Redesigning a minibinder for carbon monoxide dehydrogenase subunit G

The target is carbon monoxide dehydrogenase subunit G from Bacillota, or possibly one domain of it.

Target sequence: MQVAGSQKIAAPVETVWACLNDQEVLARCTPGCKQLTRVDEDQYEAELELGIAAIRGRYKGRIAIEDKEPPNRYRLNIEGEGGPGFVRASLVLDLEPQGDGTLLKYQGEAQVGGPVASIGQRVLGGVAKMIMGQFFGGLAREIEQRKAG

Starting binder: DEKEEIEKLIKKIEKIIDKFAEKIIKLFKKKKKDQGPVSDKDLDELLDLLEEVLDIWQEINNNKGNKKLYKKAKKKINKVEDKLEKLLQ

Folding the sequences together gives this model.
């Protein structure tokens, strides 16, 4: 399935870029994240517990950051596996200056399999949209709080 | 203050969306097994309404000072809730 969206962030591109490469920021912004461990440069392992009804359960995941073009673009490759099923996703994130702030755009695709896939693509699309909005909305709040503080 | 109230509202809308998604999944499962009273058109309309709520929720996240958007979200949420109640009877 395809995923896409955008998030306005009231901070300069360089600040947003730094936060997108900060393990602690990524962990706090990831829905359900119980632990995020850096295992190599730009590679992380995650333990997640998601409460969203359609995909509720515990997951173990890997996140790899690839194709960096600082400070404007990188690719997130995400793999996750748990009792409800598995996911593989690849998202390109683009940071564009917008006045004194940044417009973060994300676009990519996700593949969902196992028992959870039976709920259908429209429901999975809604769940993905909510997860992405929670992550990037939380990122914006995290970054803006740091600037204010 | 005002921003804290809006963030609480955003979280409340997230919980409501999750509840709606759960109920819609129940309807999908019933329809798949035995063709219950709910038509494909009914499910498509519910999903269209839920997608509209999600879109407004994303707009609120991008424009947190815009109180018109959360009122718009409440109206859509009421429409989803009414349709779900009717279909789950």
């Amino acid at each position: 399935m395809q995923v896409a969206g955008s998030q306005k962030i009231a901070a300069p591109v360089e600040t947003v870029w730094a936060c997108l490469n900060d393990q602690e920021v990524l962990a706090r912004c990831t829905p359900g994240c119980k632990q995020l461990t850096r295992v190599d440069e730009d590679q992380y392992e995650a333990e997640l517990e998601l409460g969203i009804a359609a995909i509720r359960g515990r997951y173990k995941g890997r996140i790899a950051i690839e194709d960096k073009e600082p400070p404007n673009r990188y690719r997130l490759n995400i793999e996750g596996e748990g009792g409800p099923g598995f996911v593989r996703a690849s998202l390109v994130l683009d940071l564009e200056p917008q006045g004194d702030g940044t417009l973060l755009k994300y676009q990519g695709e996700a593949q969902v399999g196992g028992p959870v896939a039976s709920i259908g693509q429209r429901v999975l699309g809604g769940v993905a949209k909510m997860i992405m909005g929670q992550f990037f909305g939380g990122l914006a709040r995290e970054i803006e709080q740091r600037k204010a503080g | 203050d005002e921003k804290e109230e809006i963030e609480k509202l955003i979280k409340k809308i997230e919980k409501i969306i999750d509840k709606f998604a759960e109920k819609i999944i129940k309807l999908f499962k019933k329809k798949k097994k035995d063709q219950g009273p709910v038509s494909d058109k009914d499910l498509d309309e519910l999903l269209d309404l839920l997608e509209e709520v999600l879109d407004i929720w994303q707009e609120i996240n991008n424009n947190k000072g815009n109180k018109k958007l959360y009122k718009k979200a409440k109206k859509k949420i009421n429409k989803v809730e009414d349709k779900l109640e009717k279909l789950l009877q």

Every structure here is predicted, and every effect comes from comparing computed interfaces, with nothing measured.

1. The first design makes replacements I25M and F28E in the binder's first helix, where I25 rests against target A54, I119 and V123, and F28 against V123. The calculation strongly disfavors it, and the starting binder remains the running best. No reliable binding position emerges, perhaps because a charged glutamate and a flexible methionine fit this greasy patch poorly.

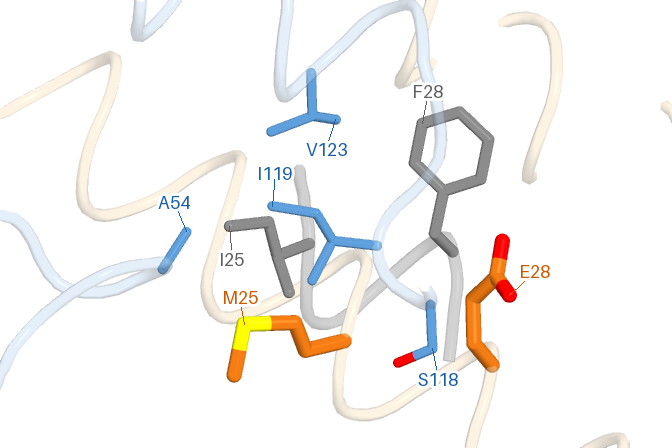
I25M and F28E near target A54, I119 and V123, with old side chains gray, new ones orange and target residues blue. Here and below, any dashes link polar atoms that lie close in one sampled model; the text counts only contacts that most of the models share.

2. Next come Q58E and K64P. Binder Q58, in the second helix, leans on target K129, while K64, in the following loop, sits near the like charge of target R141. Predicted affinity is far lower. Both replacements might seem to improve the charge match, but the complex is too uncertain to show what goes amiss.

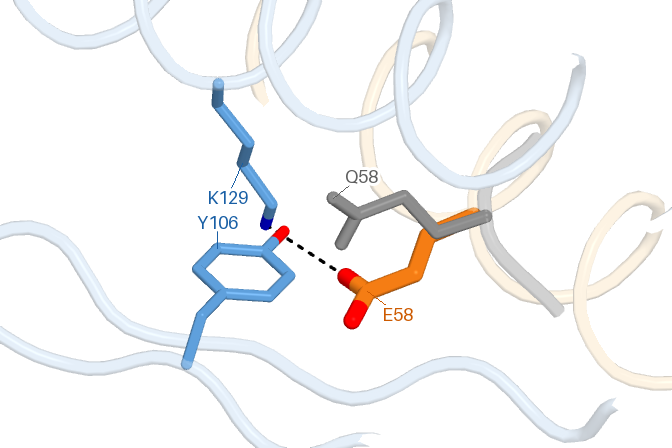
Q58E beside target Y106 and K129.

3. F28L shrinks the side chain touching target V123, and L47D puts an acid where a second-helix leucine lies along target R122. The pair is heavily disfavored, with no trustworthy arrangement of the chains. Arginine has a greasy stem below its charged tip, and leucine probably suits that stem better than aspartate does.

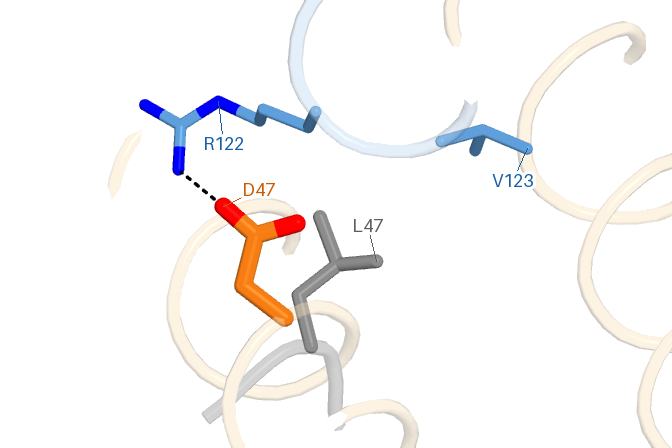
L47D beside target R122 and V123.

4. E22A trims a first-helix glutamate that touches target A53, while K64P again replaces the lysine near target R141. Predicted affinity drops sharply. The binder cannot be placed with confidence, and the loss cannot be assigned to either replacement.

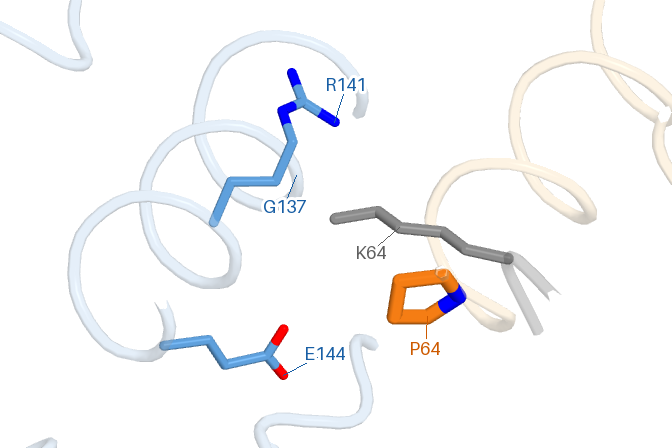
K64P near target G137, R141 and E144.

5. In the second helix, E51M replaces a salt-bridge partner of target R122, and L54Q replaces a leucine nestled against target G126, K129 and M130. This design is strongly disfavored and yields no dependable complex. It likely pays for removing a charge pair, for putting a polar amide in a nonpolar spot, or for both.

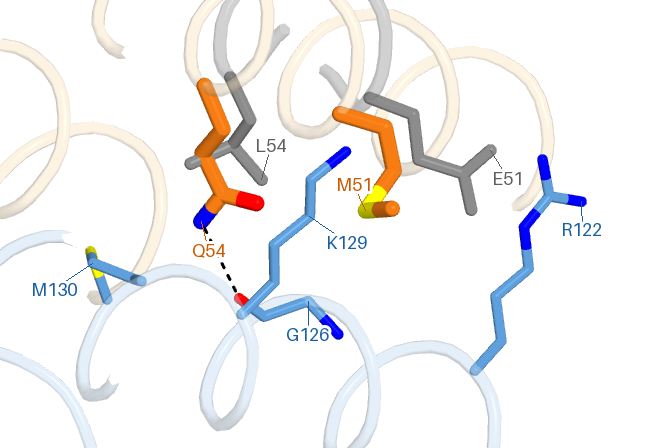
L54Q and E51M facing target R122, G126, K129 and M130.

6. D18N and L47N introduce asparagines. Binder D18, in the first helix, touches target I52 and hydrogen-bonds to the backbone of A53, while L47 flanks target R122. Predicted affinity is much lower, and the binding position is unresolved. As in design 3, losing the greasy side chain at 47 is a plausible cause.

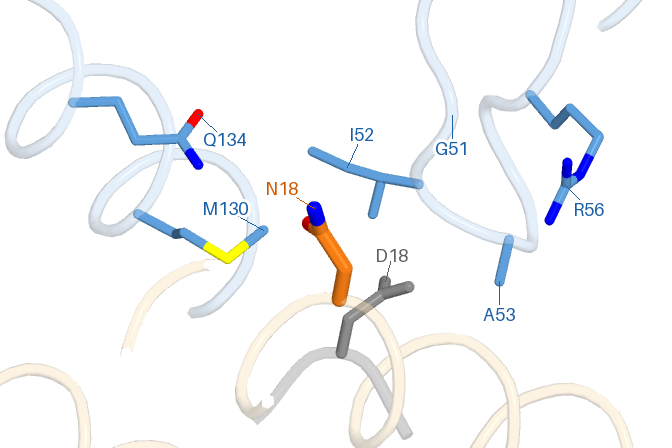
D18N among target G51, I52, A53, M130 and Q134.

7. W57Y changes a second-helix tryptophan lying over target M130, G133 and Q134, and A73I enlarges a third-helix residue with no lasting target contact. The calculation favors this design, which becomes the running best and passes on both replacements. Y57 still touches target G133 and now hydrogen-bonds to the backbone there and at Q134. Binder N61 also bonds to the backbone of target G133, I10 meets target R141, and F28 meets target I119. Tyrosine's hydroxyl probably suits the accessible backbone around glycine, though I73, still off the interface, could help by steadying the binder.

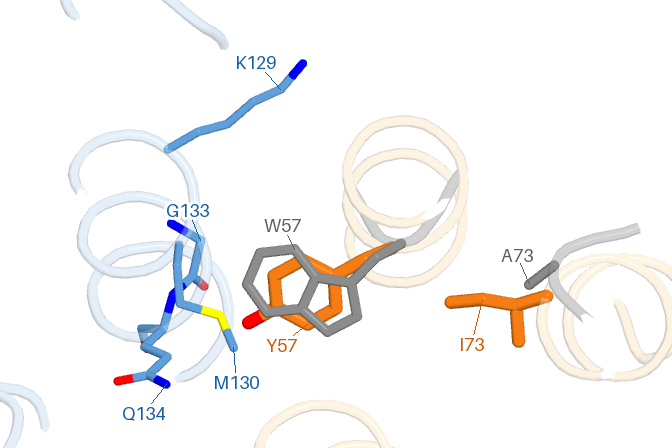
W57Y and A73I, with target K129, M130, G133 and Q134.

8. D18E lengthens the acid beside target I52 and A53, and D44F replaces a second-helix aspartate paired with target R122. Predicted affinity falls far below the running best. E18 reaches target M130 and Q134 instead, F44 only grazes R122, and binder N61 loses its bond to target G133. The missing salt bridge is a likely cost.

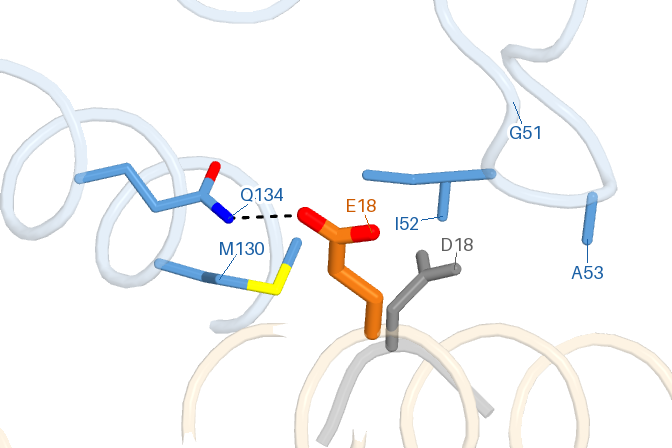
D18E among target G51, I52, A53, M130 and Q134.

9. E14K reverses the charge of a first-helix residue that touches target Q134 and forms a salt bridge with R141. D44Q neutralizes a partner of target R122. The calculation comes down heavily against the pair and gives no credible complex. Each replacement takes an acid from an arginine, and K14 may add repulsion.

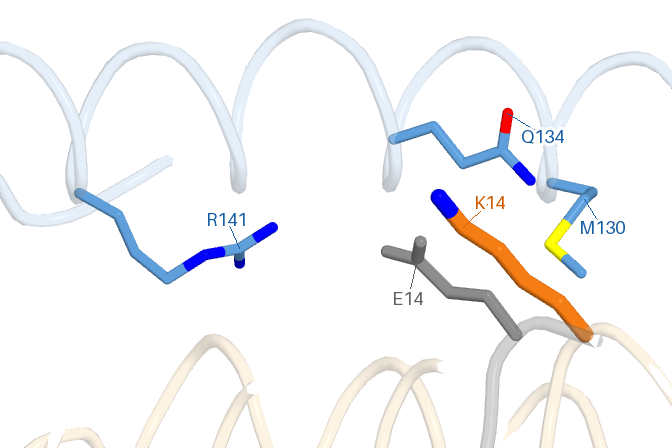
E14K laid onto the earlier design's pose, near target M130, Q134 and R141.

10. F28L returns, now with L47E. In the running best, F28 contacts target I119, and L47 contacts target R122 and V123. Predicted affinity is again much lower, with the binder's placement in doubt. A longer acid at 47 does not rescue the combination, although the smaller side chain at 28 could also be responsible.

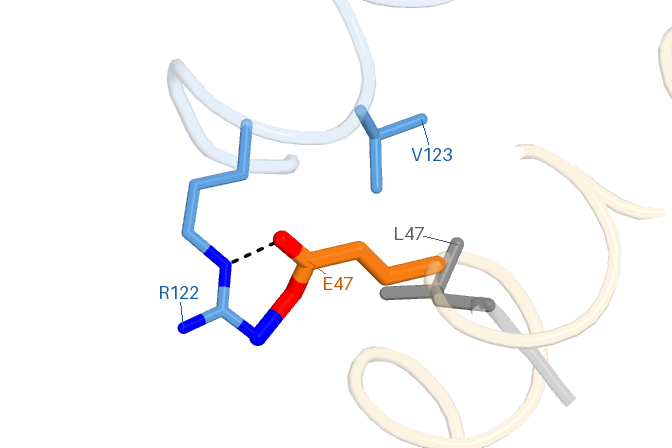
L47E beside target R122 and V123.

11. N61S and N62K alter the end of the second helix. N61 hydrogen-bonds to target Q7, G133 and R141 and touches G137, while N62 bonds along the target strand at S6, Q7 and K8. The design is strongly disfavored, and no convincing complex forms. Asparagine both donates and accepts hydrogen bonds, a role that shorter serine and positive lysine probably cannot reproduce here.

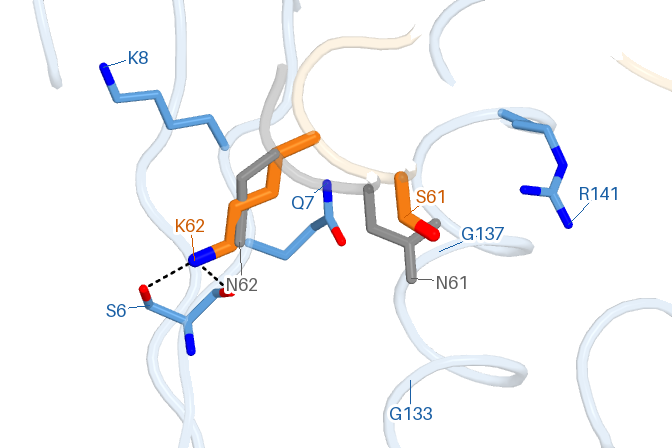
N62K and N61S near target S6, Q7, K8, G133 and R141.

12. I25V shortens the side chain touching target A53, A54, I119 and V123, and N62E replaces the asparagine bonded to the target strand. Predicted affinity suffers badly. V25 keeps only target A54, E62 merely brushes target Q7 and K8, and binder Y57 and N61 lose their bonds to the target helix backbone. Valine seems too short, and glutamate's side chain cannot donate hydrogen bonds as an amide does.

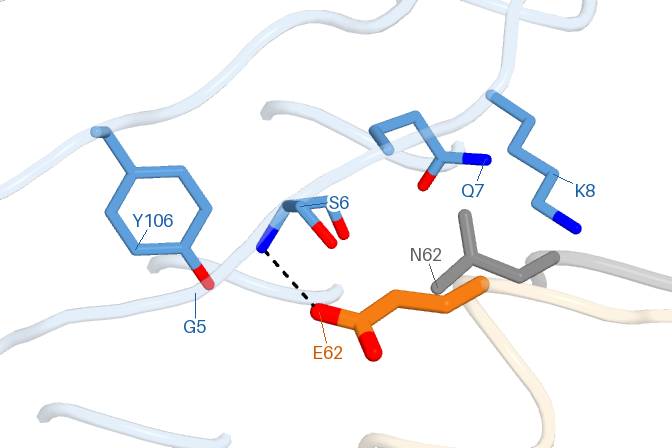
N62E beside target S6, Q7, K8 and Y106.

13. E2L and E81Q change residues in the first and third helices, neither in regular contact with the target. The calculation disfavors them by a wide margin and cannot settle on a complex. The contacts do not explain this result.

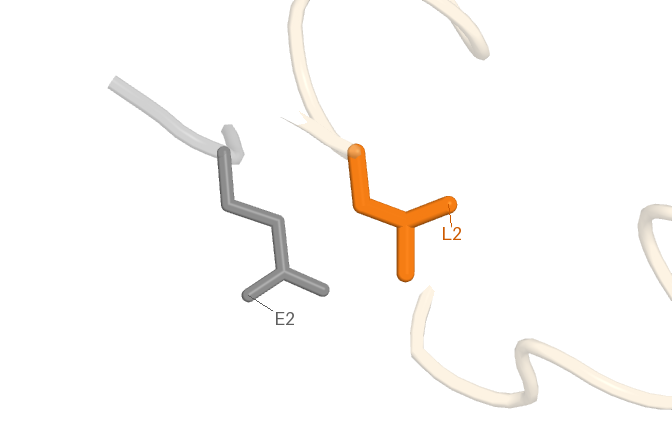
E2L laid onto the earlier design's pose, with no target residue close enough to draw.

14. L47I reshapes the leucine against target R122 and V123, and Q58W enlarges a glutamine that now only skims target Y106 and K129. Predicted affinity is far lower, leaving the binding position unclear. Isoleucine's branch near the backbone may fit poorly, or tryptophan may be too bulky.

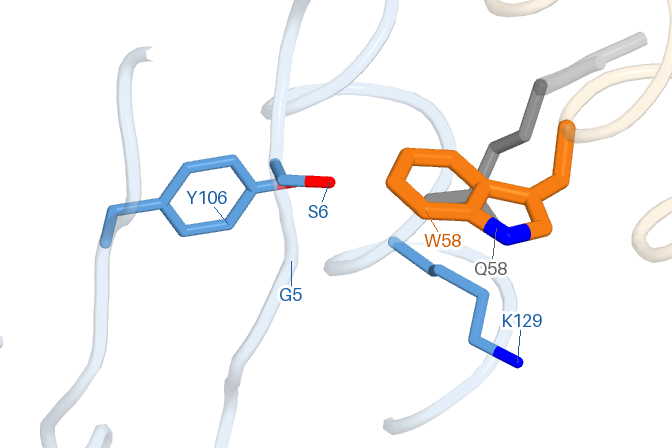
Q58W near target G5, S6, Y106 and K129.

15. K32Q replaces a first-helix lysine in glancing contact with target S118, and L50F enlarges a second-helix leucine that has no persistent target contact. Predicted affinity is higher, so both carry forward in the new running best. Q32 hydrogen-bonds to the backbone of target S118, and F50 lies on target G126. Binder D18 also gains a bond to target Q134, and A21 meets target M130. The ring plausibly fills space that glycine leaves open while the amide adds an anchor, but their contributions cannot be separated.

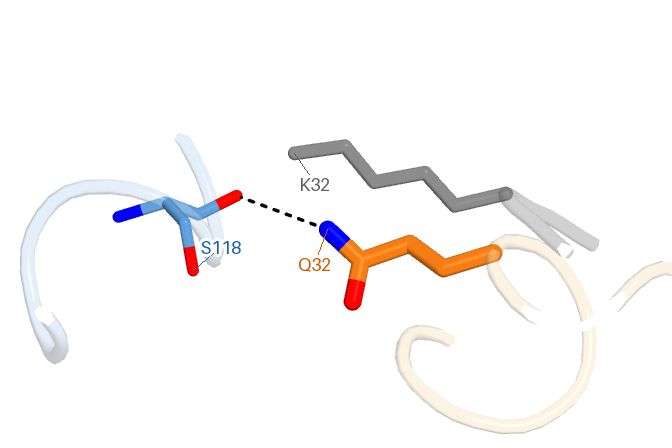
K32Q beside target S118.

16. D44N neutralizes the aspartate paired with target R122, and L54M replaces the leucine over target G126, K129 and M130. The design is strongly disfavored. The binder shifts, N44 holds R122 by a hydrogen bond only, and M54 keeps just G126. Binder E14 also loses its salt bridge to target R141. Weaker charge pairing and looser packing may both contribute.

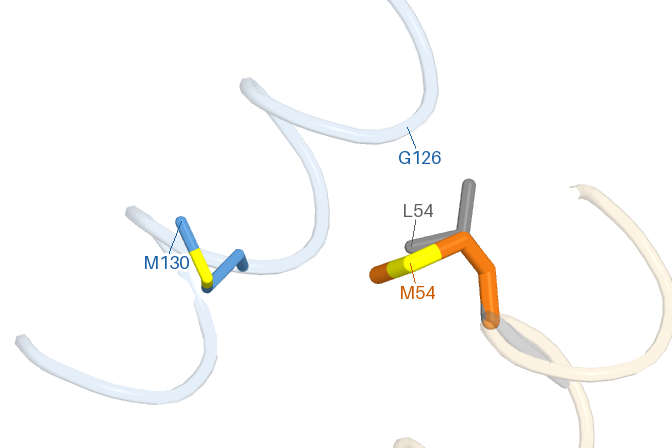
L54M near target G126 and M130, with the old binder laid onto the new pose.

17. D44N is now combined with D48T, both replacing second-helix acids that form salt bridges with target R122. Predicted affinity is much lower. The new residues still hydrogen-bond to R122, but binder A21, L47 and Y57 lose contacts with target M130, V123 and G133, respectively. Neutral hydrogen bonds appear to be a poor substitute for charge here.

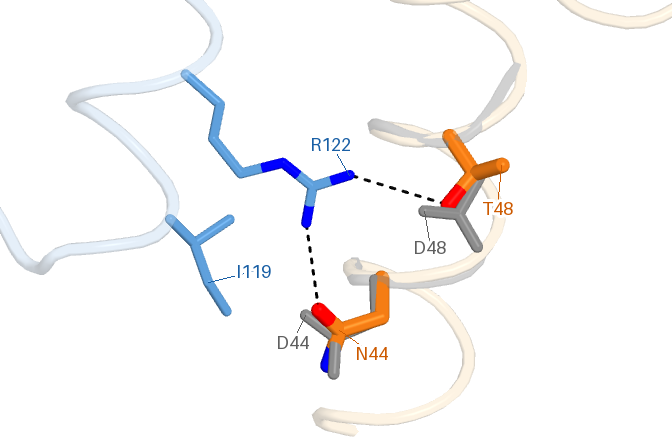
D44N and D48T near target I119 and R122, with the old binder laid onto the new pose.

18. D18K reverses the charge of the residue bonded to target Q134. K64P replaces a lysine that now leans on target R141 and forms a salt bridge with E144. Predicted affinity is about unchanged, and the running best stays. K18 settles against target G51 and I52, P64 has no stable contact, and binder A21 leaves target M130. New packing may offset the losses, or these positions may matter little in this design.

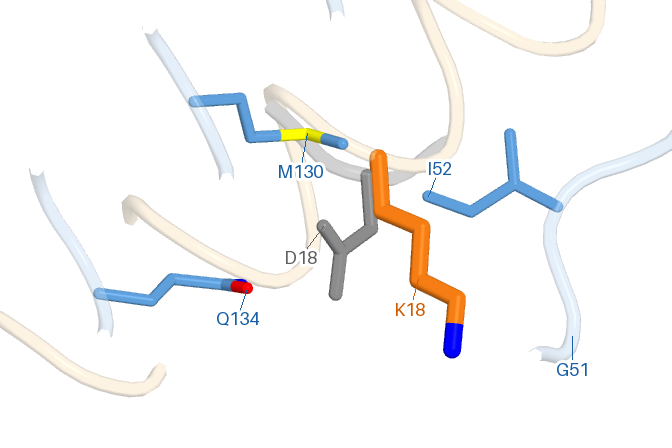
D18K among target G51, I52, M130 and Q134.

19. K3P replaces a first-helix lysine lightly touching target A148, and Q58E replaces a glutamine now bonded to the backbone of target K129. The calculation strongly disfavors the pair. P3 makes no lasting contact, and E58 only brushes target A4 and G5. Binder I10 and E14 lose their holds on target R141, despite new packing elsewhere on target M130 and V123. Glutamate cannot donate glutamine's hydrogen bond, and proline may disturb the helix.

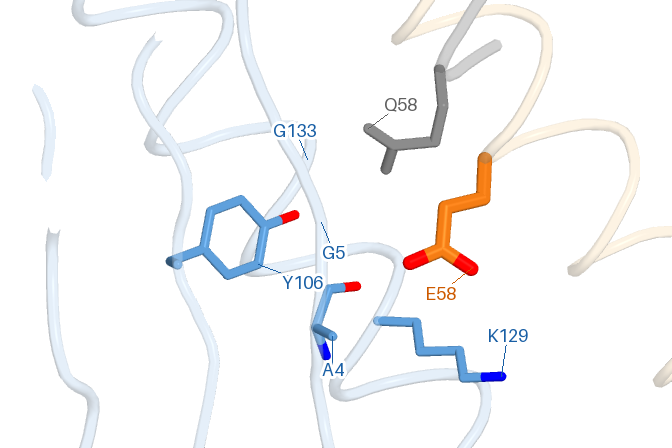
Q58E near target A4, G5, Y106, K129 and G133.

The best design overall is design 15, carrying K32Q, L50F, W57Y and A73I. Its modelled interface is confident, and its predicted affinity is far higher than the starting binder's.

Final binder: DEKEEIEKLIKKIEKIIDKFAEKIIKLFKKKQKDQGPVSDKDLDELLDLFEEVLDIYQEINNNKGNKKLYKKIKKKINKVEDKLEKLLQ

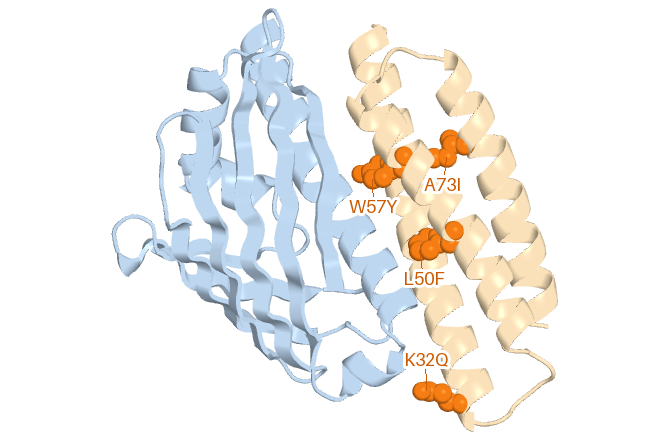
The whole final complex, with the target pale blue, the binder pale orange and side chains that differ from the start as orange spheres.

Replacements came in pairs, so lessons about single positions are inferences. The predictions favor acids facing the target's positive charges: binder D44, D48 and E51 around target R122, D55 at target K129, and E14 at target R141. They favor well-fitted nonpolar side chains at binder I25, L47 and L54, against target I119, V123 and M130, and aromatic rings at binder F50 and Y57, over target G126 and G133. Amides at binder Q32, Q58, N61 and N62 supply hydrogen bonds, many to the target's backbone.

The predictions argue against neutralizing the acids around target R122, making the greasy contacts polar or smaller, or replacing the asparagines beside the target strand. Binder positions 18 and 64 look more flexible, though that rests on a single design.